Researcher: The target is thiamine biosynthesis protein ThiS from Eubacterium: MITIIDPFGNQIQLDFYQGMTTNQALEKAQVIFDRLDIVLMNQERIIPPPFETEVEDKSTIRVLRIVSGG

The starting minibinder is: SSPETQRRARKVVKKFKELLEKYSDEELLEIIFKKLGGKSEEAKEQAKILLLLVNFVANNSKYPSPKKASEEFVDLQEIALKIIKMPLNQ

Co-folded model of the target and the binder:
Amino acid sequence: MITIIDPFGNQIQLDFYQGMTTNQALEKAQVIFDRLDIVLMNQERIIPPPFETEVEDKSTIRVLRIVSGG
Amino acid sequence: SSPETQRRARKVVKKFKELLEKYSDEELLEIIFKKLGGKSEEAKEQAKILLLLVNFVANNSKYPSPKKASEEFVDLQEIALKIIKMPLNQ
């Protein structure tokens, strides 16, 4: 089980499988992200494009939009 | 990635490494927080995220390497650098 949090704060739960990549998880969750979004695993680990890093079981994947002037 | 994107990526990596040599994480966090307004919880959260980005890029030049750098990710890094370098408005 992994949790996806999209840029609007919606939470999506996905079944975990060995070898699931971050981009596969985001695709399954149907997260549409802007080209300037940051992807974090467990609030601390940046996952860079093209998001090929494998997700960890029971992890949280958060998509954050950086806003200037904030 | 294009040769120009790779050149931009190498420049940002160098600049982020210079920042980490000059400032502790705590000092750099405070600098970024002030650049983002220095008051709201949202600004503090974004400052932490930008500090994570600086540390990631400076310490993980192997991935993504400059040869594999995406234009979008380099654009984001350059935005972070601009925020860090912008003057505080007085």

Modeller: All structures and binding outcomes here are computer predictions, not measurements.

Researcher: The first trial is L36H, in the binder's second helix, where the leucine has no lasting contact with the target. Tighter or looser binding?

Modeller: Tighter, by prediction, so this becomes the incumbent. H36 hydrogen-bonds to the backbone of target V67. Binder Q46 also gains a backbone hydrogen bond and packing there, and binder L76 reaches target I66. Securing this target loop probably helps.

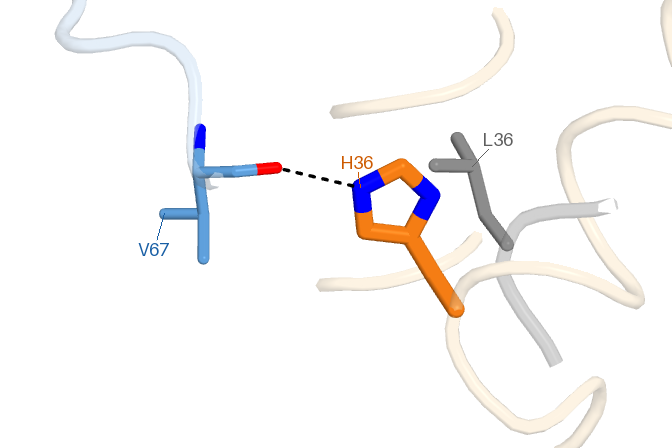
L36H beside target V67, with the old side chain gray, the new one orange and target residues blue. In every panel, a dashed line is a polar contact in that particular model; the text follows the consensus of the predictions, so the two can differ.

Researcher: Next, L52G with Q90M. Binder L52, in helix 3, rests on target I46, while the terminal Q90 grazes target G69. Should the pair go into affinity maturation?

Modeller: No; it is predicted to undermine binding severely, leaving no reliable pose. Glycine removes a hydrophobic contact and can loosen a helix, making it the likelier cause, but the mutations aren't separated.

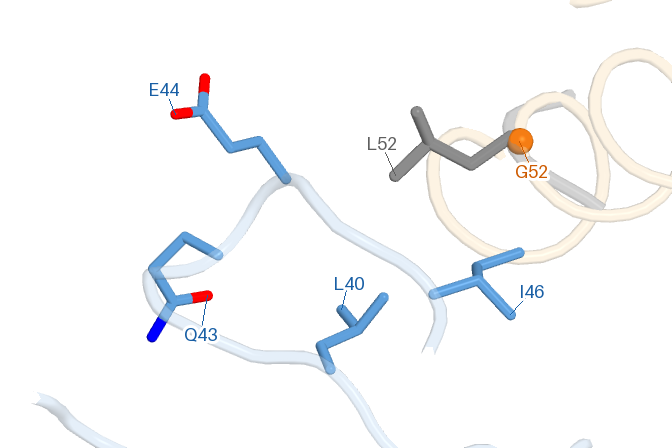
L52G overlaid on the incumbent's pose, near target L40, E44 and I46.

Researcher: Binder I83, in helix 4, lies against target S68. Would I83Y hurt the binder's grip?

Modeller: Yes, modelled binding weakens greatly. No clear binding mode emerges; perhaps the tyrosine ring is too large to fit beside that stretch of the target.

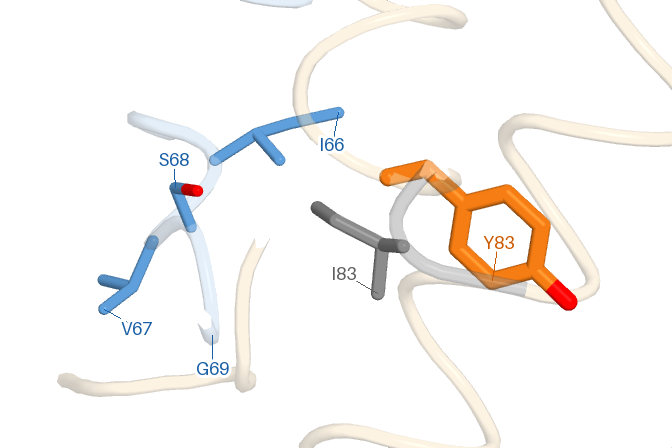
I83Y placed on the incumbent's pose, alongside target I66 through G69.

Researcher: L52Q replaces the binder leucine that covers target I46. Keep, cut, or indifferent?

Modeller: Cut; predicted binding is far worse, and the binder's placement becomes uncertain. Glutamine suits helices, so the likely problem is a polar amide where the target offers a hydrophobic surface.

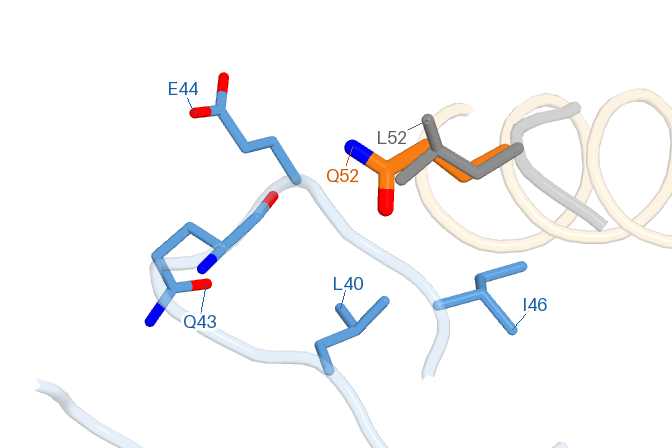
L52Q superimposed on the incumbent's pose, facing target L40, E44 and I46.

Researcher: Binder F56, in helix 3, spans target I46 and P48. Which direction does binding move with F56I?

Modeller: Sharply downward in the prediction, with no dependable pose. Isoleucine is still hydrophobic, which suggests that the ring's reach and flat face matter.

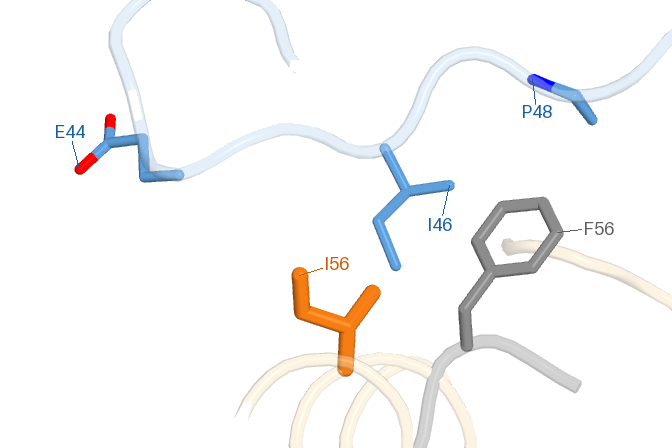
F56I with target E44, I46 and P48.

Researcher: Binder Q46, in helix 3, hydrogen-bonds to the backbone of target R65 and V67, and leans on V67. Is it true that Q46W leaves binding unaffected?

Modeller: No, binding is expected to drop steeply, and the complex is poorly defined. Glutamine's amide can both donate and accept hydrogen bonds, an arrangement the bulky indole probably cannot reproduce.

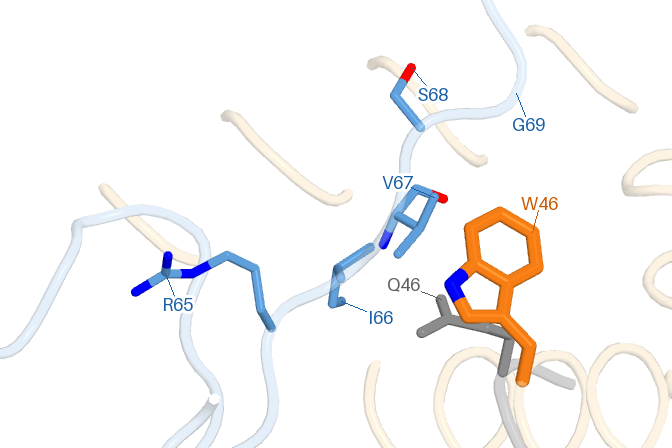
Q46W overlaid on the incumbent's pose, along target R65 through G69.

Researcher: Binder I49, in helix 3, presses against target I38 and L64. Tighter or looser after I49A?

Modeller: Much tighter, as modelled, and A49 joins H36 in the incumbent. Alanine touches only target L64, and binder L53 loses target I46. Those losses don't explain the gain. Possibly isoleucine crowds the target's strands, while small, helix-friendly alanine lets the helix sit comfortably.

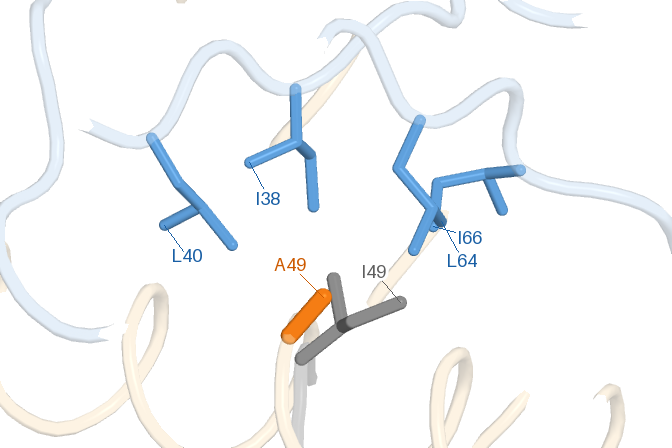
I49A among target I38, L40, L64 and I66.

Researcher: Binder K68 sits in a loop without a persistent target contact. Should K68Y go into affinity maturation?

Modeller: Not on this prediction; it seems to undermine binding. The tyrosine does settle against target P48, usually a favorable pairing, so the contacts don't account for the decline.

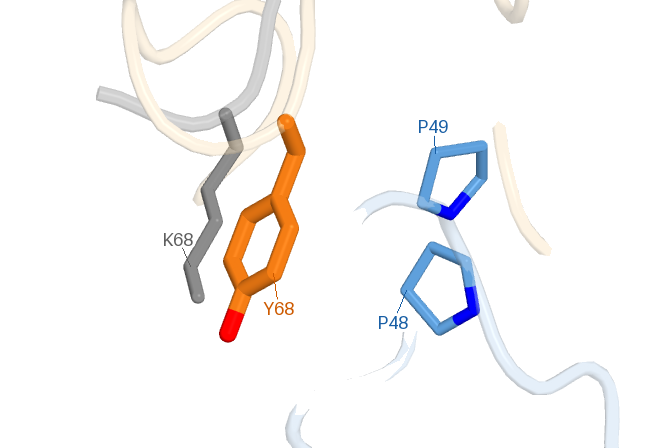
K68Y next to target P48 and P49.

Researcher: Now K68Y comes with H36L, which removes the binder histidine bonded to target V67's backbone. Would that variant hurt the grip?

Modeller: No, predicted binding improves, and the incumbent now carries A49, Y68 and the original leucine at 36. That leucine makes no stable contact, binder Q46 loses its hydrogen bond to target V67, and Y68 only brushes target P48, P49 and P50. However, binder K67 gains a salt bridge to target E52, and A49 reaches target I38. A small repositioning may explain why two changes disfavored separately work together.

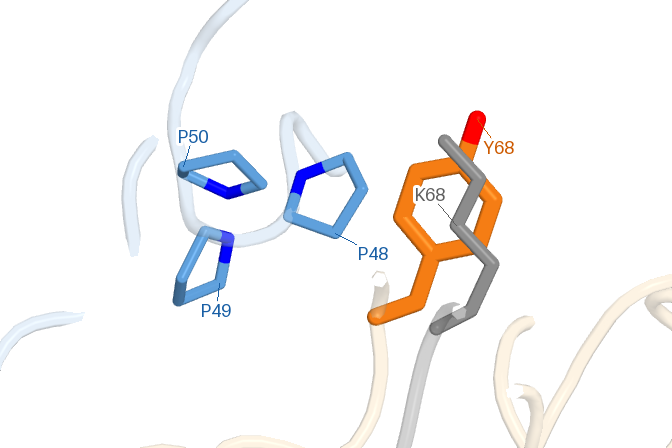
K68Y, in the variant that also has H36L, near target P48, P49 and P50.

Researcher: Binder L76, in helix 4, rests on the target's L36. Give me a call on L76M: keep, cut, or indifferent?

Modeller: Cut; computed binding worsens greatly. Methionine touches target L36, D37 and I38, but binder L53 loses target I38. The longer side chain may intrude on its neighbor's packing.

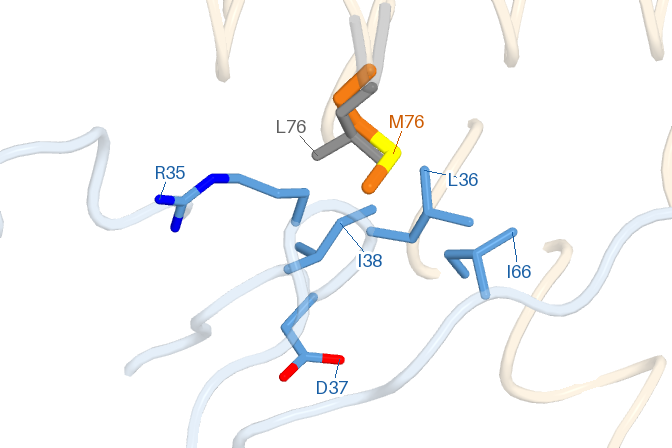
L76M with target L36, D37 and I38.

Researcher: F56L and I83V come together. Binder F56 covers target I46 and P48, while I83 now just skims target I66. Which way does binding go?

Modeller: Far downward, by prediction. L56 keeps target I46 but loses P48, and V83 has no regular partner. Binder A49, L52 and L53 lose target L64, L40 and I38 respectively, although L53 gains target I46 and binder E72 gains target P49. Helix 3 seems to shift, but neither mutation can be blamed alone.

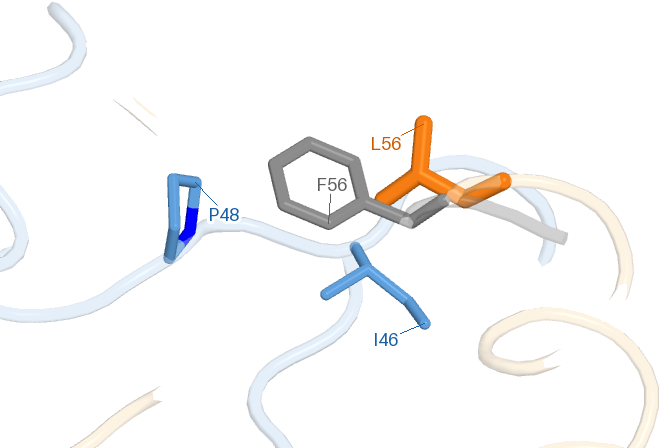
F56L beside target I46 and P48.

Researcher: F56D puts aspartate in place of that same ring over target I46 and P48. Is binding unaffected?

Modeller: No, predicted binding falls heavily, without a trustworthy pose. A short, charged side chain probably cannot cover this nonpolar patch, and is costly to bury.

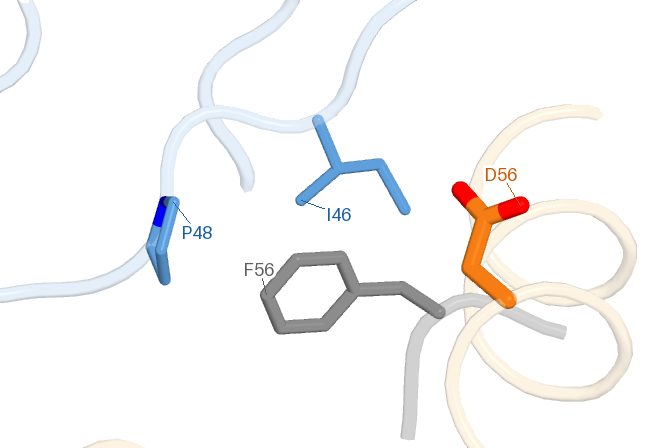
F56D facing target I46 and P48.

Researcher: Binder L52 now nestles among target L40, E44 and I46. Tighter or looser after L52Y?

Modeller: Far looser in the prediction, with no settled arrangement. Tyrosine may overfill the site. Taken with glutamine and glycine, that suggests a need for a medium-sized hydrophobic residue.

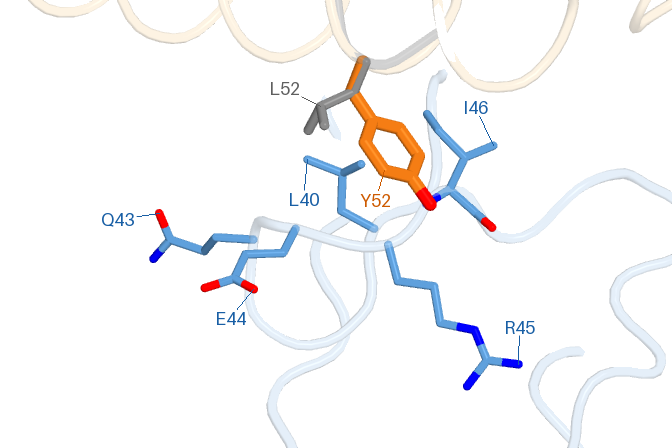
L52Y set onto the incumbent's pose, among target L40, E44 and I46.

Researcher: Binder L53, in helix 3, contacts target I38. Should L53F go into affinity maturation?

Modeller: No; it is expected to weaken binding badly. Phenylalanine reaches both target I38 and I46, but binder L52 loses target L40. The extra bulk may lift its neighbor away from the strand.

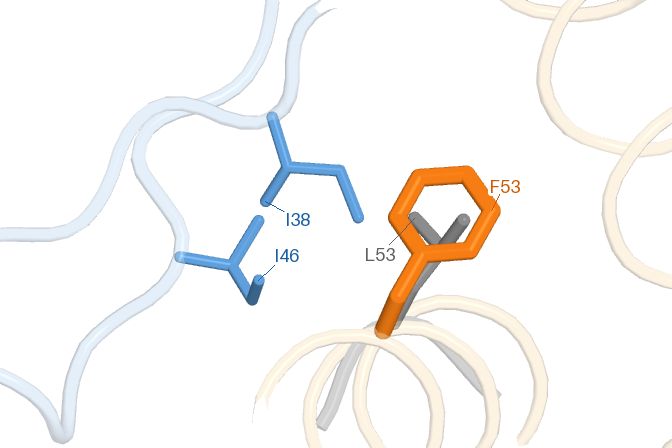
L53F with target I38 and I46.

Researcher: Binder E45, in helix 3, forms a salt bridge with target R62. Would E45W hurt the grip?

Modeller: Yes, it weakens modelled binding. Tryptophan lies against target Q43, R62 and L64, while binder Q46 loses target L64. The added surface apparently doesn't repay the lost charge pair.

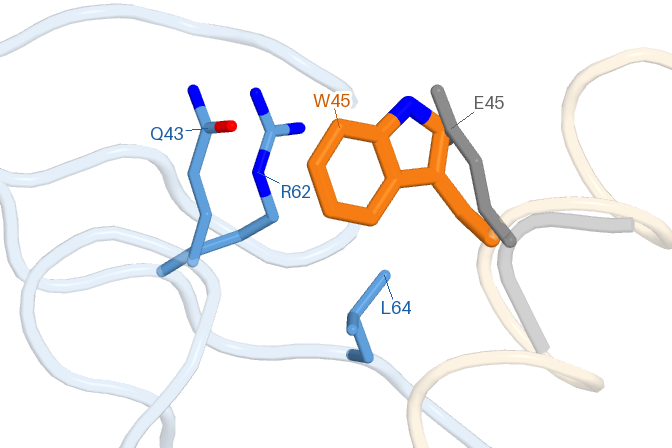
E45W near target Q43, R62 and L64.

Researcher: L76W changes the binder leucine that meets target L36. Keep, cut, or indifferent?

Modeller: Cut; predicted binding is much worse, and no convincing pose remains. With even flexible methionine disfavored, a rigid indole is probably too large here.

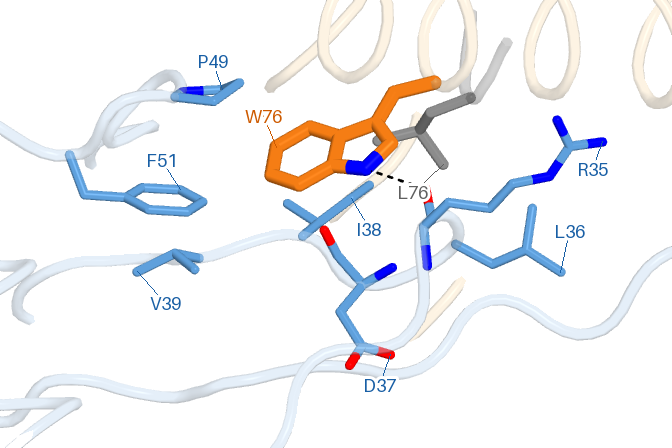
L76W among target R35, L36, I38 and P49.

Researcher: Binder F73, in helix 4, lies across target P48 and P49. Which direction does F73I take binding?

Modeller: Steeply downward, as computed, with the binder's position unresolved. Aromatic faces stack well on proline rings, and branched isoleucine likely cannot supply that fit.

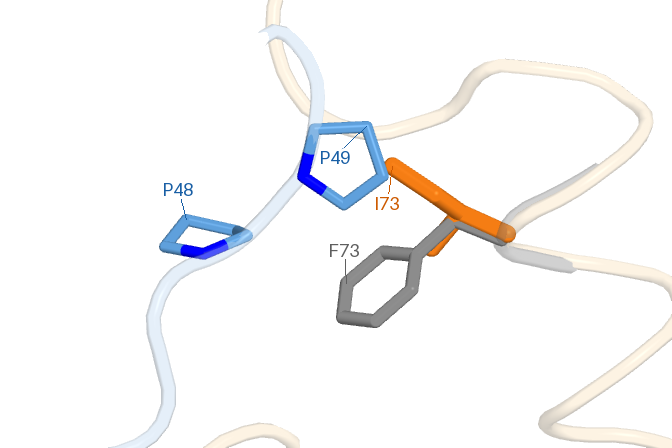
F73I superimposed on the incumbent's pose, by target P48 and P49.

Researcher: Binder K67, in a loop, pairs with target E52. Is it true that K67R leaves binding unaffected?

Modeller: No, predicted binding drops. Arginine keeps the charge but loses the salt bridge and only grazes target P49, while binder L53 loses target I38. The pairing seems to depend on side-chain geometry too.

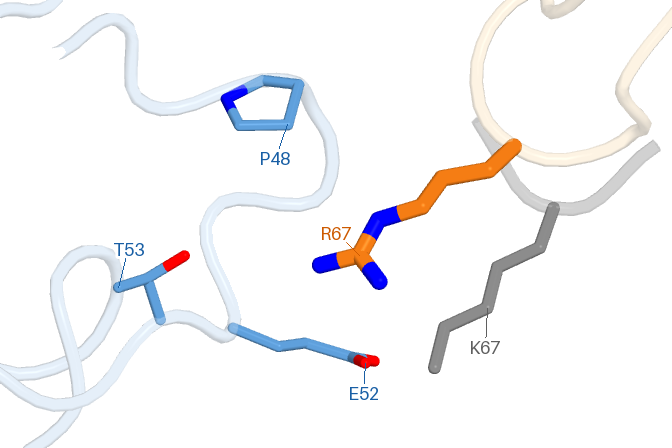
K67R with target P48, E52 and T53.

Researcher: L76Y puts tyrosine where the binder's leucine touches target L36. Tighter or looser?

Modeller: Much looser, by prediction, and the pose is unreliable. As with methionine and tryptophan, the side chain probably extends beyond the available room.

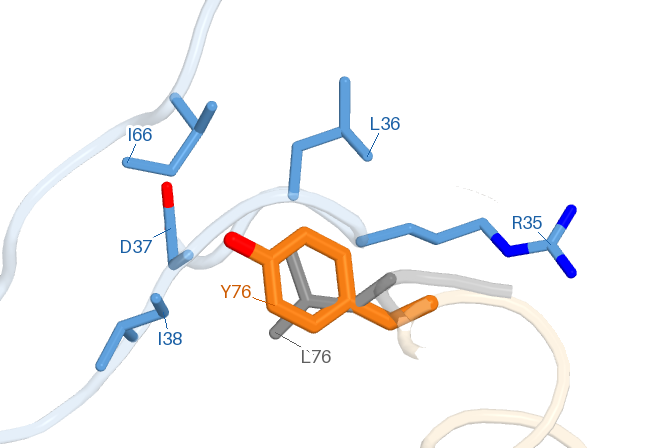
L76Y beside target L36, D37 and I38.

Researcher: Which design is best overall?

Modeller: The one carrying I49A and K68Y, predicted to bind far better than the start, with a confidently modelled interface: SSPETQRRARKVVKKFKELLEKYSDEELLEIIFKKLGGKSEEAKEQAKALLLLVNFVANNSKYPSPKYASEEFVDLQEIALKIIKMPLNQ

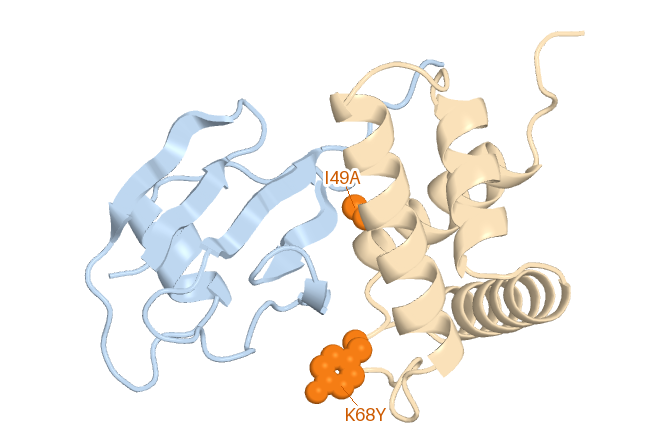
The final complex, with the target pale blue, the binder pale orange and the I49A and K68Y side chains as orange spheres.

Researcher: What does this target want from a binder?

Modeller: The predictions favor a closely fitted hydrophobic face on helix 3, covering target I38, L40, I46, L64 and I66. That means a small alanine at binder position 49 and leucines at 52 and 53, alongside the untested L50. They favor phenylalanines at binder 56 and 73, over target I46, P48 and P49, and leucine at 76 against target L36.

Around that core, the favored design has binder Q46 hydrogen-bonded to target R65's backbone, E45 paired with target R62, and K67 with target E52. Binder D75 pairs with target R35 and binder I79 touches target L36, though neither is varied. Binder Y68 is favored only with leucine at binder 36.

The predictions argue against polar residues at binder 52 or 56, losing the rings at 56 or 73, and large aromatics at 45, 46, 52, 53, 76 or 83. A side chain that touches more of the target often fares worse when a neighbor loses its contact.